# Nanobody substitutions against a Caudoviricetes coil containing protein

The target is a coil containing protein from unclassified Caudoviricetes.

Target sequence: MNTKERIKEAVKAGVKIRSIADKAEVSYYRISSVVNPASYKSETKFDRFEEARINEALDNIKNAI

Starting nanobody: QVQLVESGGGLVQPGGSLRLSCVASGFSFSSYSRVIVGWFRQAPGKEREGLSLISSSGSVYTSYSDSVKGRFTISRDNAKNTVYLQMNSLKPEDTAVYYCVAGVMVRGRPYYYWGQGTQVTVSS

The two are predicted to dock like this:
């Protein structure tokens, strides 16, 4: 499952976009653009370091629940 | 001053193995709450490709193509301030300059430090 799919599944499960963004140290709007693509003009593309930080944040959120 | 120095590159026959090392100086991998270090490579005429990243906690994140899957392994030794890339079953397509890179977050901003690169050549 790729990083974008993981974000979408986490939000569907009730995880707040801001929680992901804060833990991953990635812009709220870059995370939000994955969840609400119709509200944005272009598709977000994460670099490898952003992907690593997002995946780590999602792992930590899962373990804390 | 942050510096990353790669070593372990060279000429190897197809099917061979190499272990690349990256020693960091000017900071400790343990001193920052979020230091992600890893390996990229660039073959002649191709775009730079991310291989594998490893976090301060030791979590490994791989985002490269299936062509290297299962053959390359990243590891780190915090006591030596060093990150390794073990490359097995090497193929001519693996010929490239291999770069160590560190991503450090400072007050919400990313800073990236690159090594000079080490040449890996896989040829009979």
């Amino acid at each position: 499952m790729n990083t974008k799919e993981r974000i979408k599944e986490a939000v569907k499960a009730g995880v707040k976009i801001r929680s992901i963004a804060d833990k991953a140290e990635v812009s709220y709007y870059r995370i939000s653009s994955v969840v609400n693509p119709a509200s944005y003009k272009s598709e977000t593309k994460f670099d490898r370091f952003e992907e690593a930080r997002i995946n780590e944040a999602l792992d930590n959120i899962k373990n804390a629940i | 001053q942050v510096q990353l120095v790669e070593s372990g590159g060279g000429l190897v026959q197809p099917g061979g193995s190499l272990r690349l090392s990256c020693v960091a100086s000017g900071f400790s991998f343990s001193s920052y709450s979020r230091v992600i270090v890893g390996w990229f490579r660039q073959a002649p005429g191709k775009e730079r490709e991310g291989l594998s990243l490893i976090s301060s906690s030791g979590s490994v994140y791989t985002s490269y193509s299936d062509s290297v899957k299962g053959r390359f392994t990243i590891s780190r030794d915090n006591a030596k301030n060093t990150v390794y890339l073990q490359m097995n079953s090497l193929k001519p397509e693996d010929t490239a300059v291999y770069y160590c890179v560190a991503g450090v977050m400072v007050r919400g901003r990313p800073y990236y430090y690159w090594g000079q690169g080490t040449q890996v050549t896989v040829s009979s």

All structures and binding effects here come from computation, not measurement.

## G to Y at position 103

G103 in the binder's CDR3 loop only grazes target F49. Does tyrosine here gain or lose affinity?

Result: It loses predicted affinity. No reliable pose emerges; perhaps a bulky ring fits poorly beside target F49.

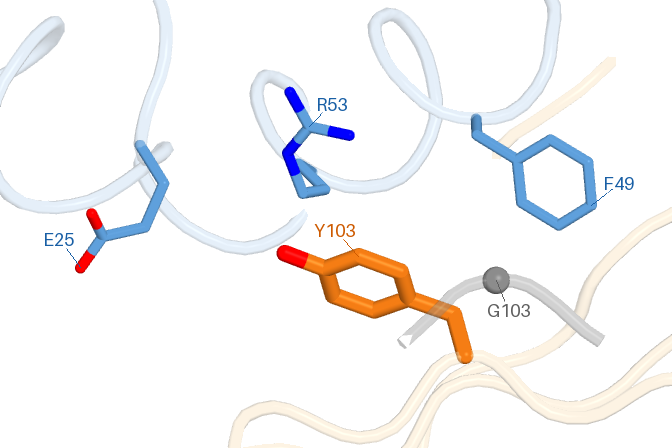
G to Y at position 103 (old side chain gray, new orange), with target E25, F49 and R53 in blue. Throughout, dashed lines are the polar contacts of just the one model drawn; some don't hold up in repeat predictions, and the text doesn't count them.

## G to S at position 58

Binder G58, in CDR2, has no stable target contact. What does serine do to the interaction?

Result: It tightens the modelled interaction, and this variant becomes the current lead. S58 makes no lasting contact either, but binder S59 and Y61 gain hydrogen bonds to target N60 and N55 respectively, while binder F40 and S63 leave target R48. Serine may act indirectly by restricting the loop's flexibility.

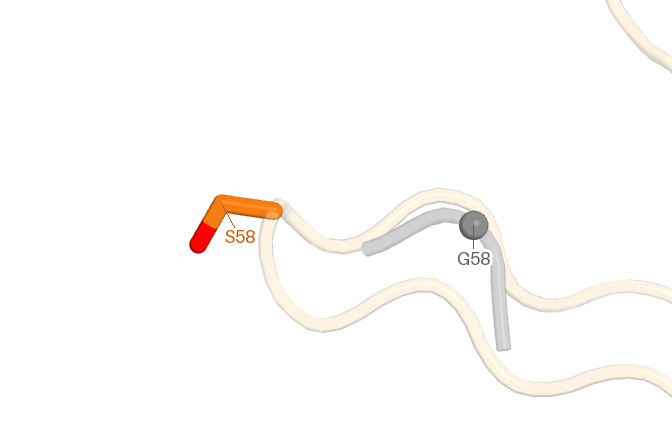
G to S at position 58, with the old binder overlaid on the new pose.

## V to Y at position 101

V101 in the binder's framework rests against target F49. Does binding drop with tyrosine?

Result: Yes, predicted binding drops. The pose is uncertain, but the space that suits valine may be too small for a ring.

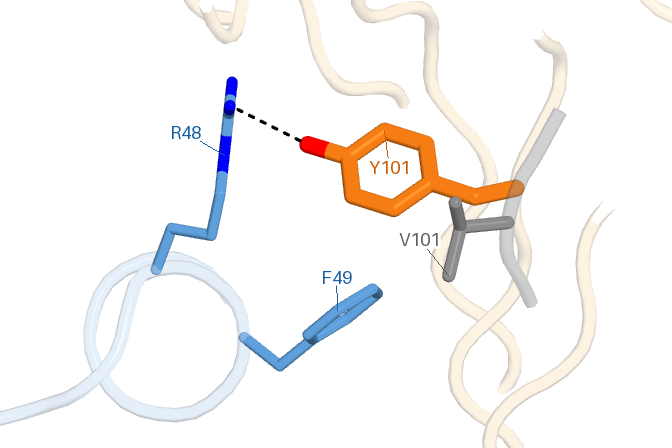
V to Y at position 101, with target R48 and F49.

## G to L at position 103

Binder G103 just brushes target F49. Does the leucine variant bind more tightly than the current lead?

Result: No, it is predicted to bind less tightly, with no dependable pose. Like tyrosine, leucine may add bulk without a compensating interaction.

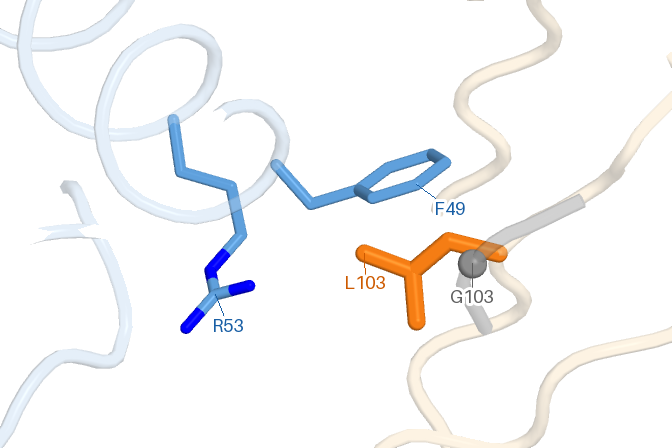
G to L at position 103, with target F49 and R53.

## S to Y at position 33, Y to L at position 61

Binder S33 (CDR1) has no steady partner; Y61 (CDR2) lies against target A52, N55 and E56, hydrogen bonding to N55. Is this pair enhancing, neutral or detrimental?

Result: Neutral for predicted affinity, so the current lead stays. Y33 remains unengaged, while L61 touches target A52 and E56 and bonds to N55 through its own backbone. Binder S55, S57 and S59 lose hydrogen bonds as R34 and G50 gain them, so the changes may cancel.

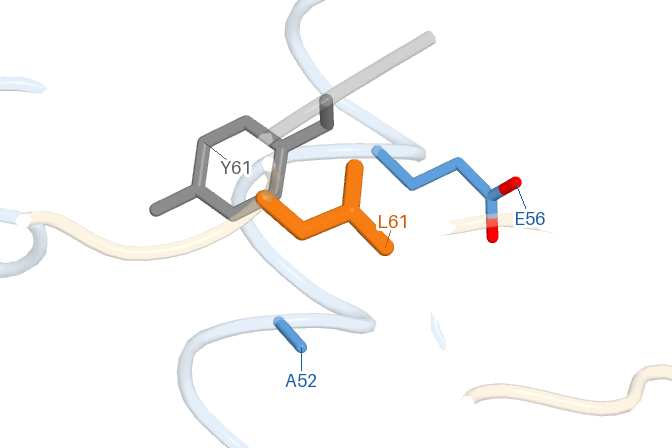
Y to L at position 61, old binder overlaid on the new pose, with target A52 and E56.

## V to I at position 101, G to Q at position 108

Binder V101 contacts target F49, and G108 (CDR3) skims target E25. Does this variant gain or lose affinity?

Result: It loses computed affinity. Both positions keep their contacts, but binder Y112 loses a hydrogen bond to target D47. Either substitution could be nudging CDR3.

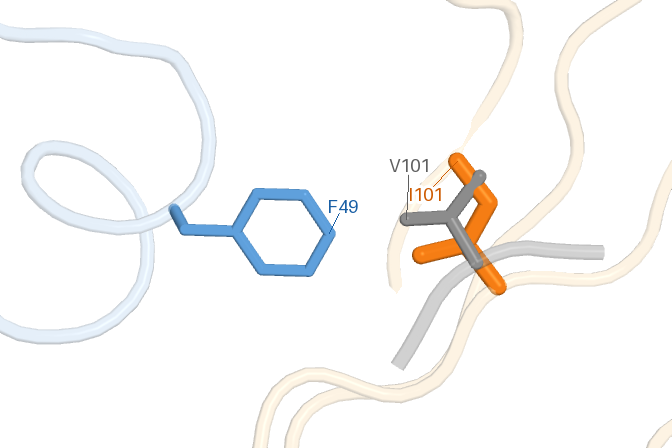
V to I at position 101, with target F49.

## R to N at position 34, S to K at position 55

Binder R34 (CDR1) forms a salt bridge with target E25 and bonds to the target's K23 backbone. Binder S55 (CDR2) hydrogen bonds to target E56. What do these substitutions do to the interaction?

Result: They greatly loosen the predicted interaction, leaving no reliable pose. Asparagine lacks arginine's reach and charge, and lysine may overfill serine's place; either could be responsible.

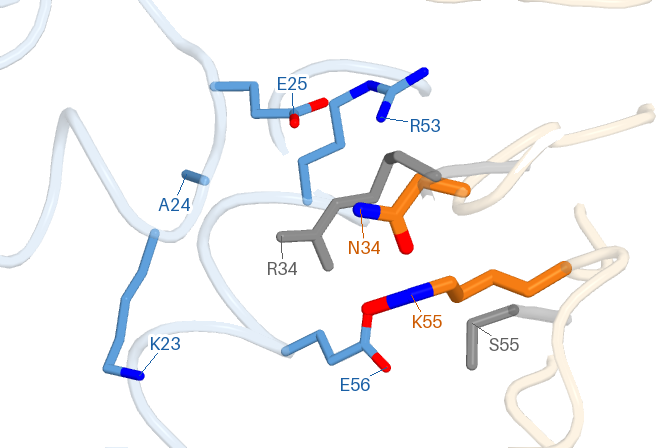
R to N at position 34 and S to K at position 55, with target K23, A24, E25, R53 and E56.

## S to G at position 58, V to A at position 106

Neither binder S58 nor V106 (CDR3) consistently touches the target. Does binding drop in this variant?

Result: Yes, modelled binding drops. Binder F40 returns to target R48, but the hydrogen bonds to target N60 and N55 vanish. This mirrors the earlier serine substitution and points to position 58, although A106 may contribute.

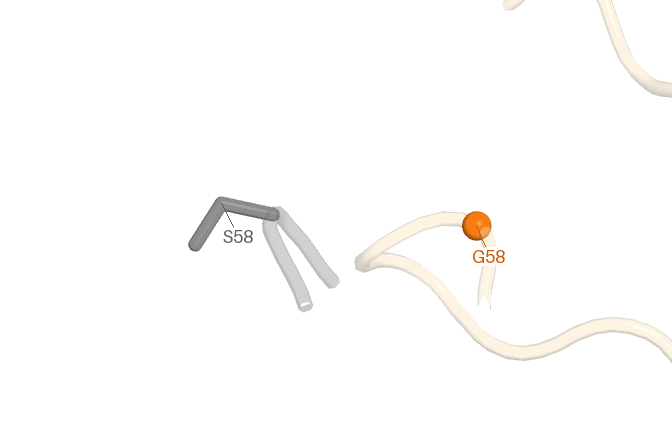
S to G at position 58, with the old binder overlaid on the new pose.

## Y to F at position 61

Binder Y61 covers target A52, N55 and E56 and hydrogen bonds to N55. Does the phenylalanine variant bind more tightly than the current lead?

Result: No, less tightly in the prediction. F61 keeps the packing without the hydrogen bond, and binder Y112 loses its bond to target D47. The tyrosine hydroxyl appears useful here.

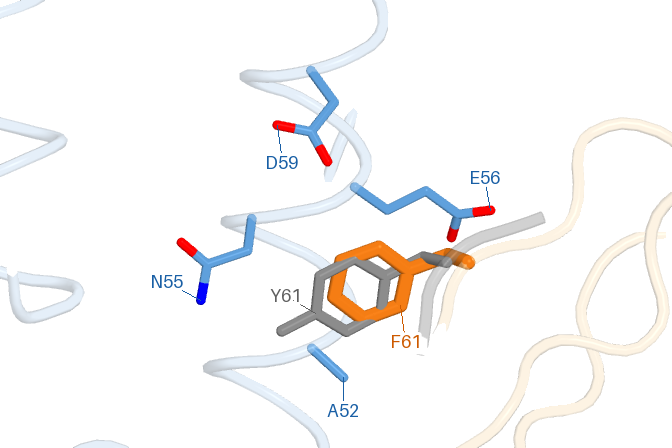
Y to F at position 61, with target A52, N55, E56 and D59.

## R to W at position 34, Y to W at position 61

Binder R34 holds target K23 and E25, while Y61 meets target A52, N55 and E56. Are two tryptophans enhancing, neutral or detrimental?

Result: Strongly detrimental to predicted affinity. No trustworthy pose emerges; lost charge and added bulk are both plausible causes.

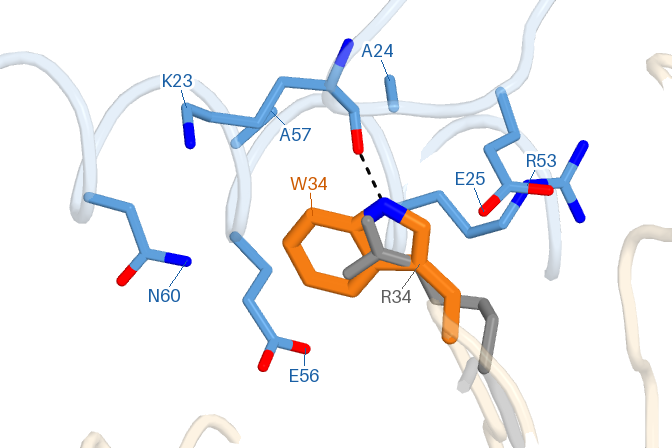
R to W at position 34, with target residues including K23, E25, R53 and E56.

## V to D at position 60, G to E at position 103

Binder V60 (CDR2) has no stable contact, and G103 scarcely reaches target F49. Does this variant gain or lose affinity?

Result: It gains predicted affinity and becomes the current lead. E103 presses against target F49 and forms a salt bridge with target R53, while binder D60 stays unengaged. Binder R34 adds a bond to the target's A24 backbone but nears the like-charged R53, and bonds to target N60 and D47 disappear. Charge pairing may explain why glutamate fares better than tyrosine or leucine, though D60's share is unknown.

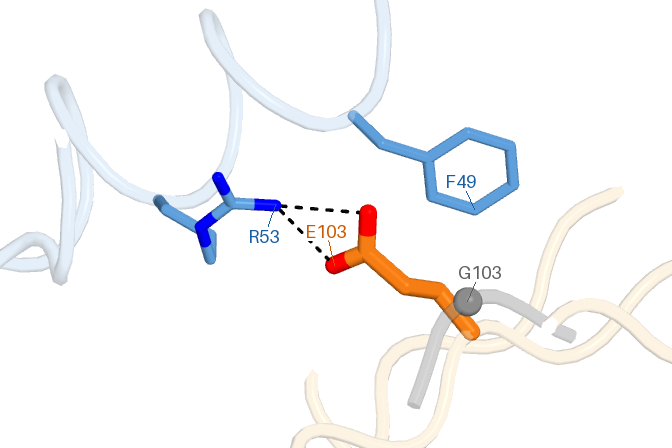
G to E at position 103, with target F49 and R53.

## Y to H at position 61, M to R at position 105

Binder Y61 sits against target A52, N55 and E56, and M105 (CDR3) against target E25 and R53. Does binding drop in this variant?

Result: Yes, predicted binding drops sharply. H61 leaves target A52 and hydrogen bonds to target D59. R105 forms a salt bridge with target E25 but sits near the target's positive R53. Lost packing and repulsion may outweigh the new bonds.

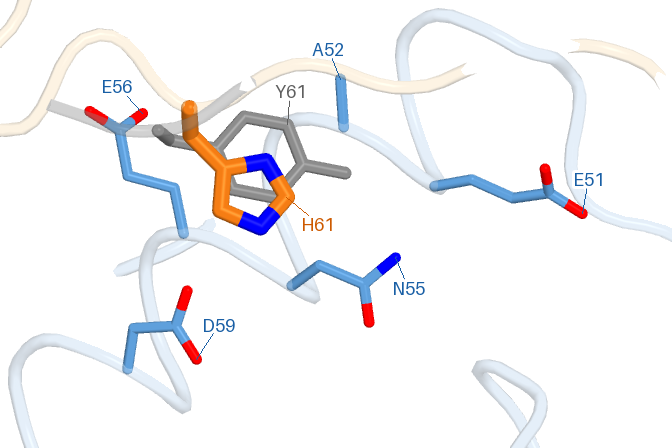
Y to H at position 61, with target E51, A52, N55, E56 and D59.

## R to K at position 34, Y to N at position 61

Binder R34 now bridges target E25 and E56, leans on R53 and bonds to the K23 and A24 backbone. Binder Y61 covers target A52, N55 and E56. What do these substitutions do to the interaction?

Result: They loosen the computed interaction. K34 retains only target E25, and N61 trades its packing for a hydrogen bond to target D59. Charge alone may not replace arginine's branched bonding group, though either substitution could explain the loss.

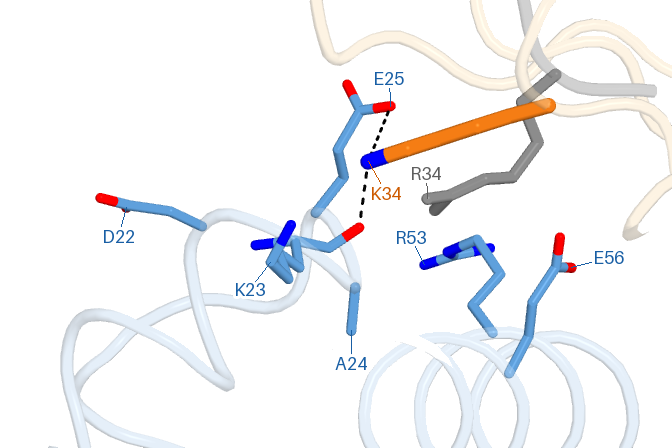
R to K at position 34, with target residues including K23, E25 and E56.

## M to R at position 105, V to A at position 106

Binder M105 touches target E25 and R53; V106 has no regular partner. Does this variant bind more tightly than the current lead?

Result: No, it is expected to bind less tightly. R105 again pairs with target E25 beside the like-charged R53. Repulsion would fit both variants carrying this arginine, but neither isolates it.

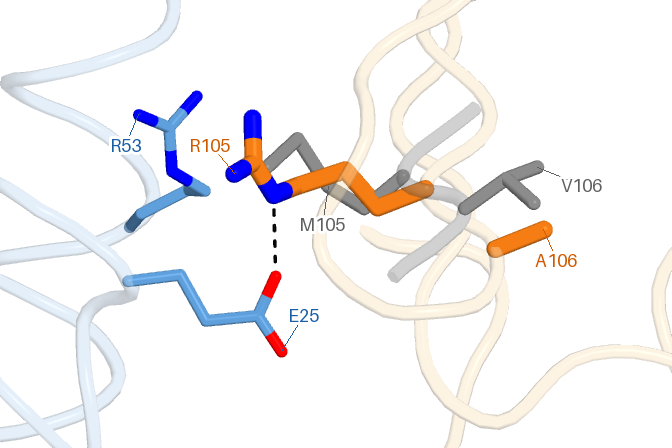
M to R at position 105 and V to A at position 106, with target E25 and R53.

## R to T at position 34, Y to W at position 112

Binder R34 engages target K23, A24, E25, R53 and E56, and Y112 (CDR3) rests on target F49. Is this pair enhancing, neutral or detrimental?

Result: Detrimental to modelled affinity. W112 still meets target F49 and binder S59 gains a bond to target D59, but T34 offers only a hydrogen bond to target E25. The missing salt bridges are a plausible cause.

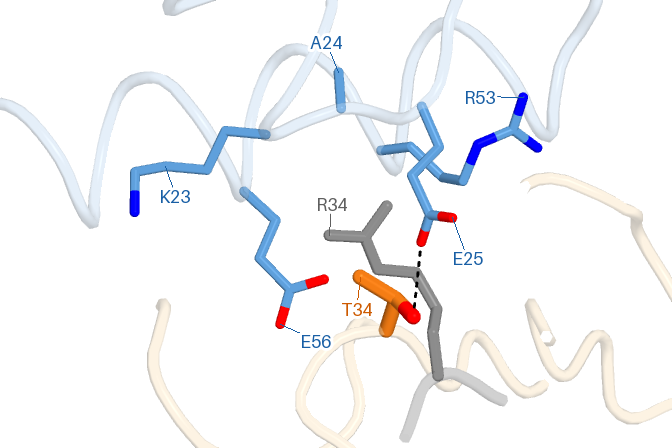
R to T at position 34, with target K23, A24, E25, R53 and E56.

## S to T at position 56, R to S at position 107

Neither binder S56 (CDR2) nor R107 (CDR3) maintains a target contact. Does this variant gain or lose affinity?

Result: It gains a great deal of predicted affinity and becomes the current lead. Neither new residue steadily touches the target, and binder R34 loses its bond to target A24. The contacts do not explain the gain.

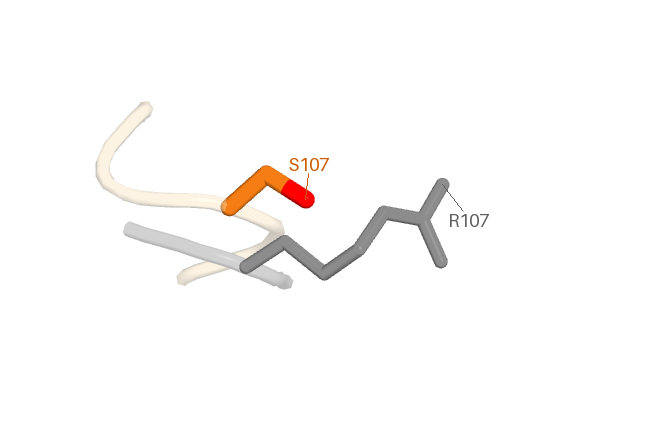
R to S at position 107, with no target residue near enough to draw.

## What this target wants from a binder

The best design carries S58, D60, E103, T56 and S107. It is predicted to bind far better than the start, with a confidently modelled interface.

Final sequence: QVQLVESGGGLVQPGGSLRLSCVASGFSFSSYSRVIVGWFRQAPGKEREGLSLISTSSSDYTSYSDSVKGRFTISRDNAKNTVYLQMNSLKPEDTAVYYCVAEVMVSGRPYYYWGQGTQVTVSS

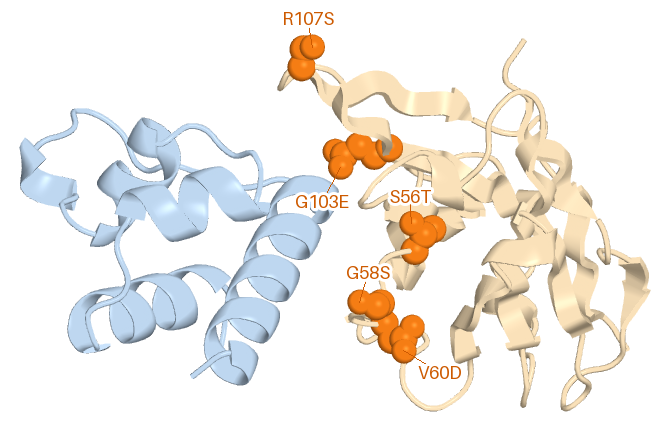
The final complex, target pale blue and binder pale orange, with substituted side chains as orange spheres.

The predictions favor hydrophobic packing around target F49 from binder I36, F40, L53, V101 and Y112. Nearby, they favor complementary charges: binder R34 for target E25 and E56, and binder E103 for target R53, with neutral methionine at position 105. In CDR2, they favor the small hydrogen bond donors S55, S57 and S59 facing target E56, and Y61 along the target helix, although leucine is tolerated there alongside Y33.

They argue against replacing binder R34, enlarging V101, or placing bulky uncharged residues at 103 or arginine at 105, though much of this evidence comes from paired substitutions. Loop positions without direct contacts also matter: the predictions favor S58, and T56 together with S107.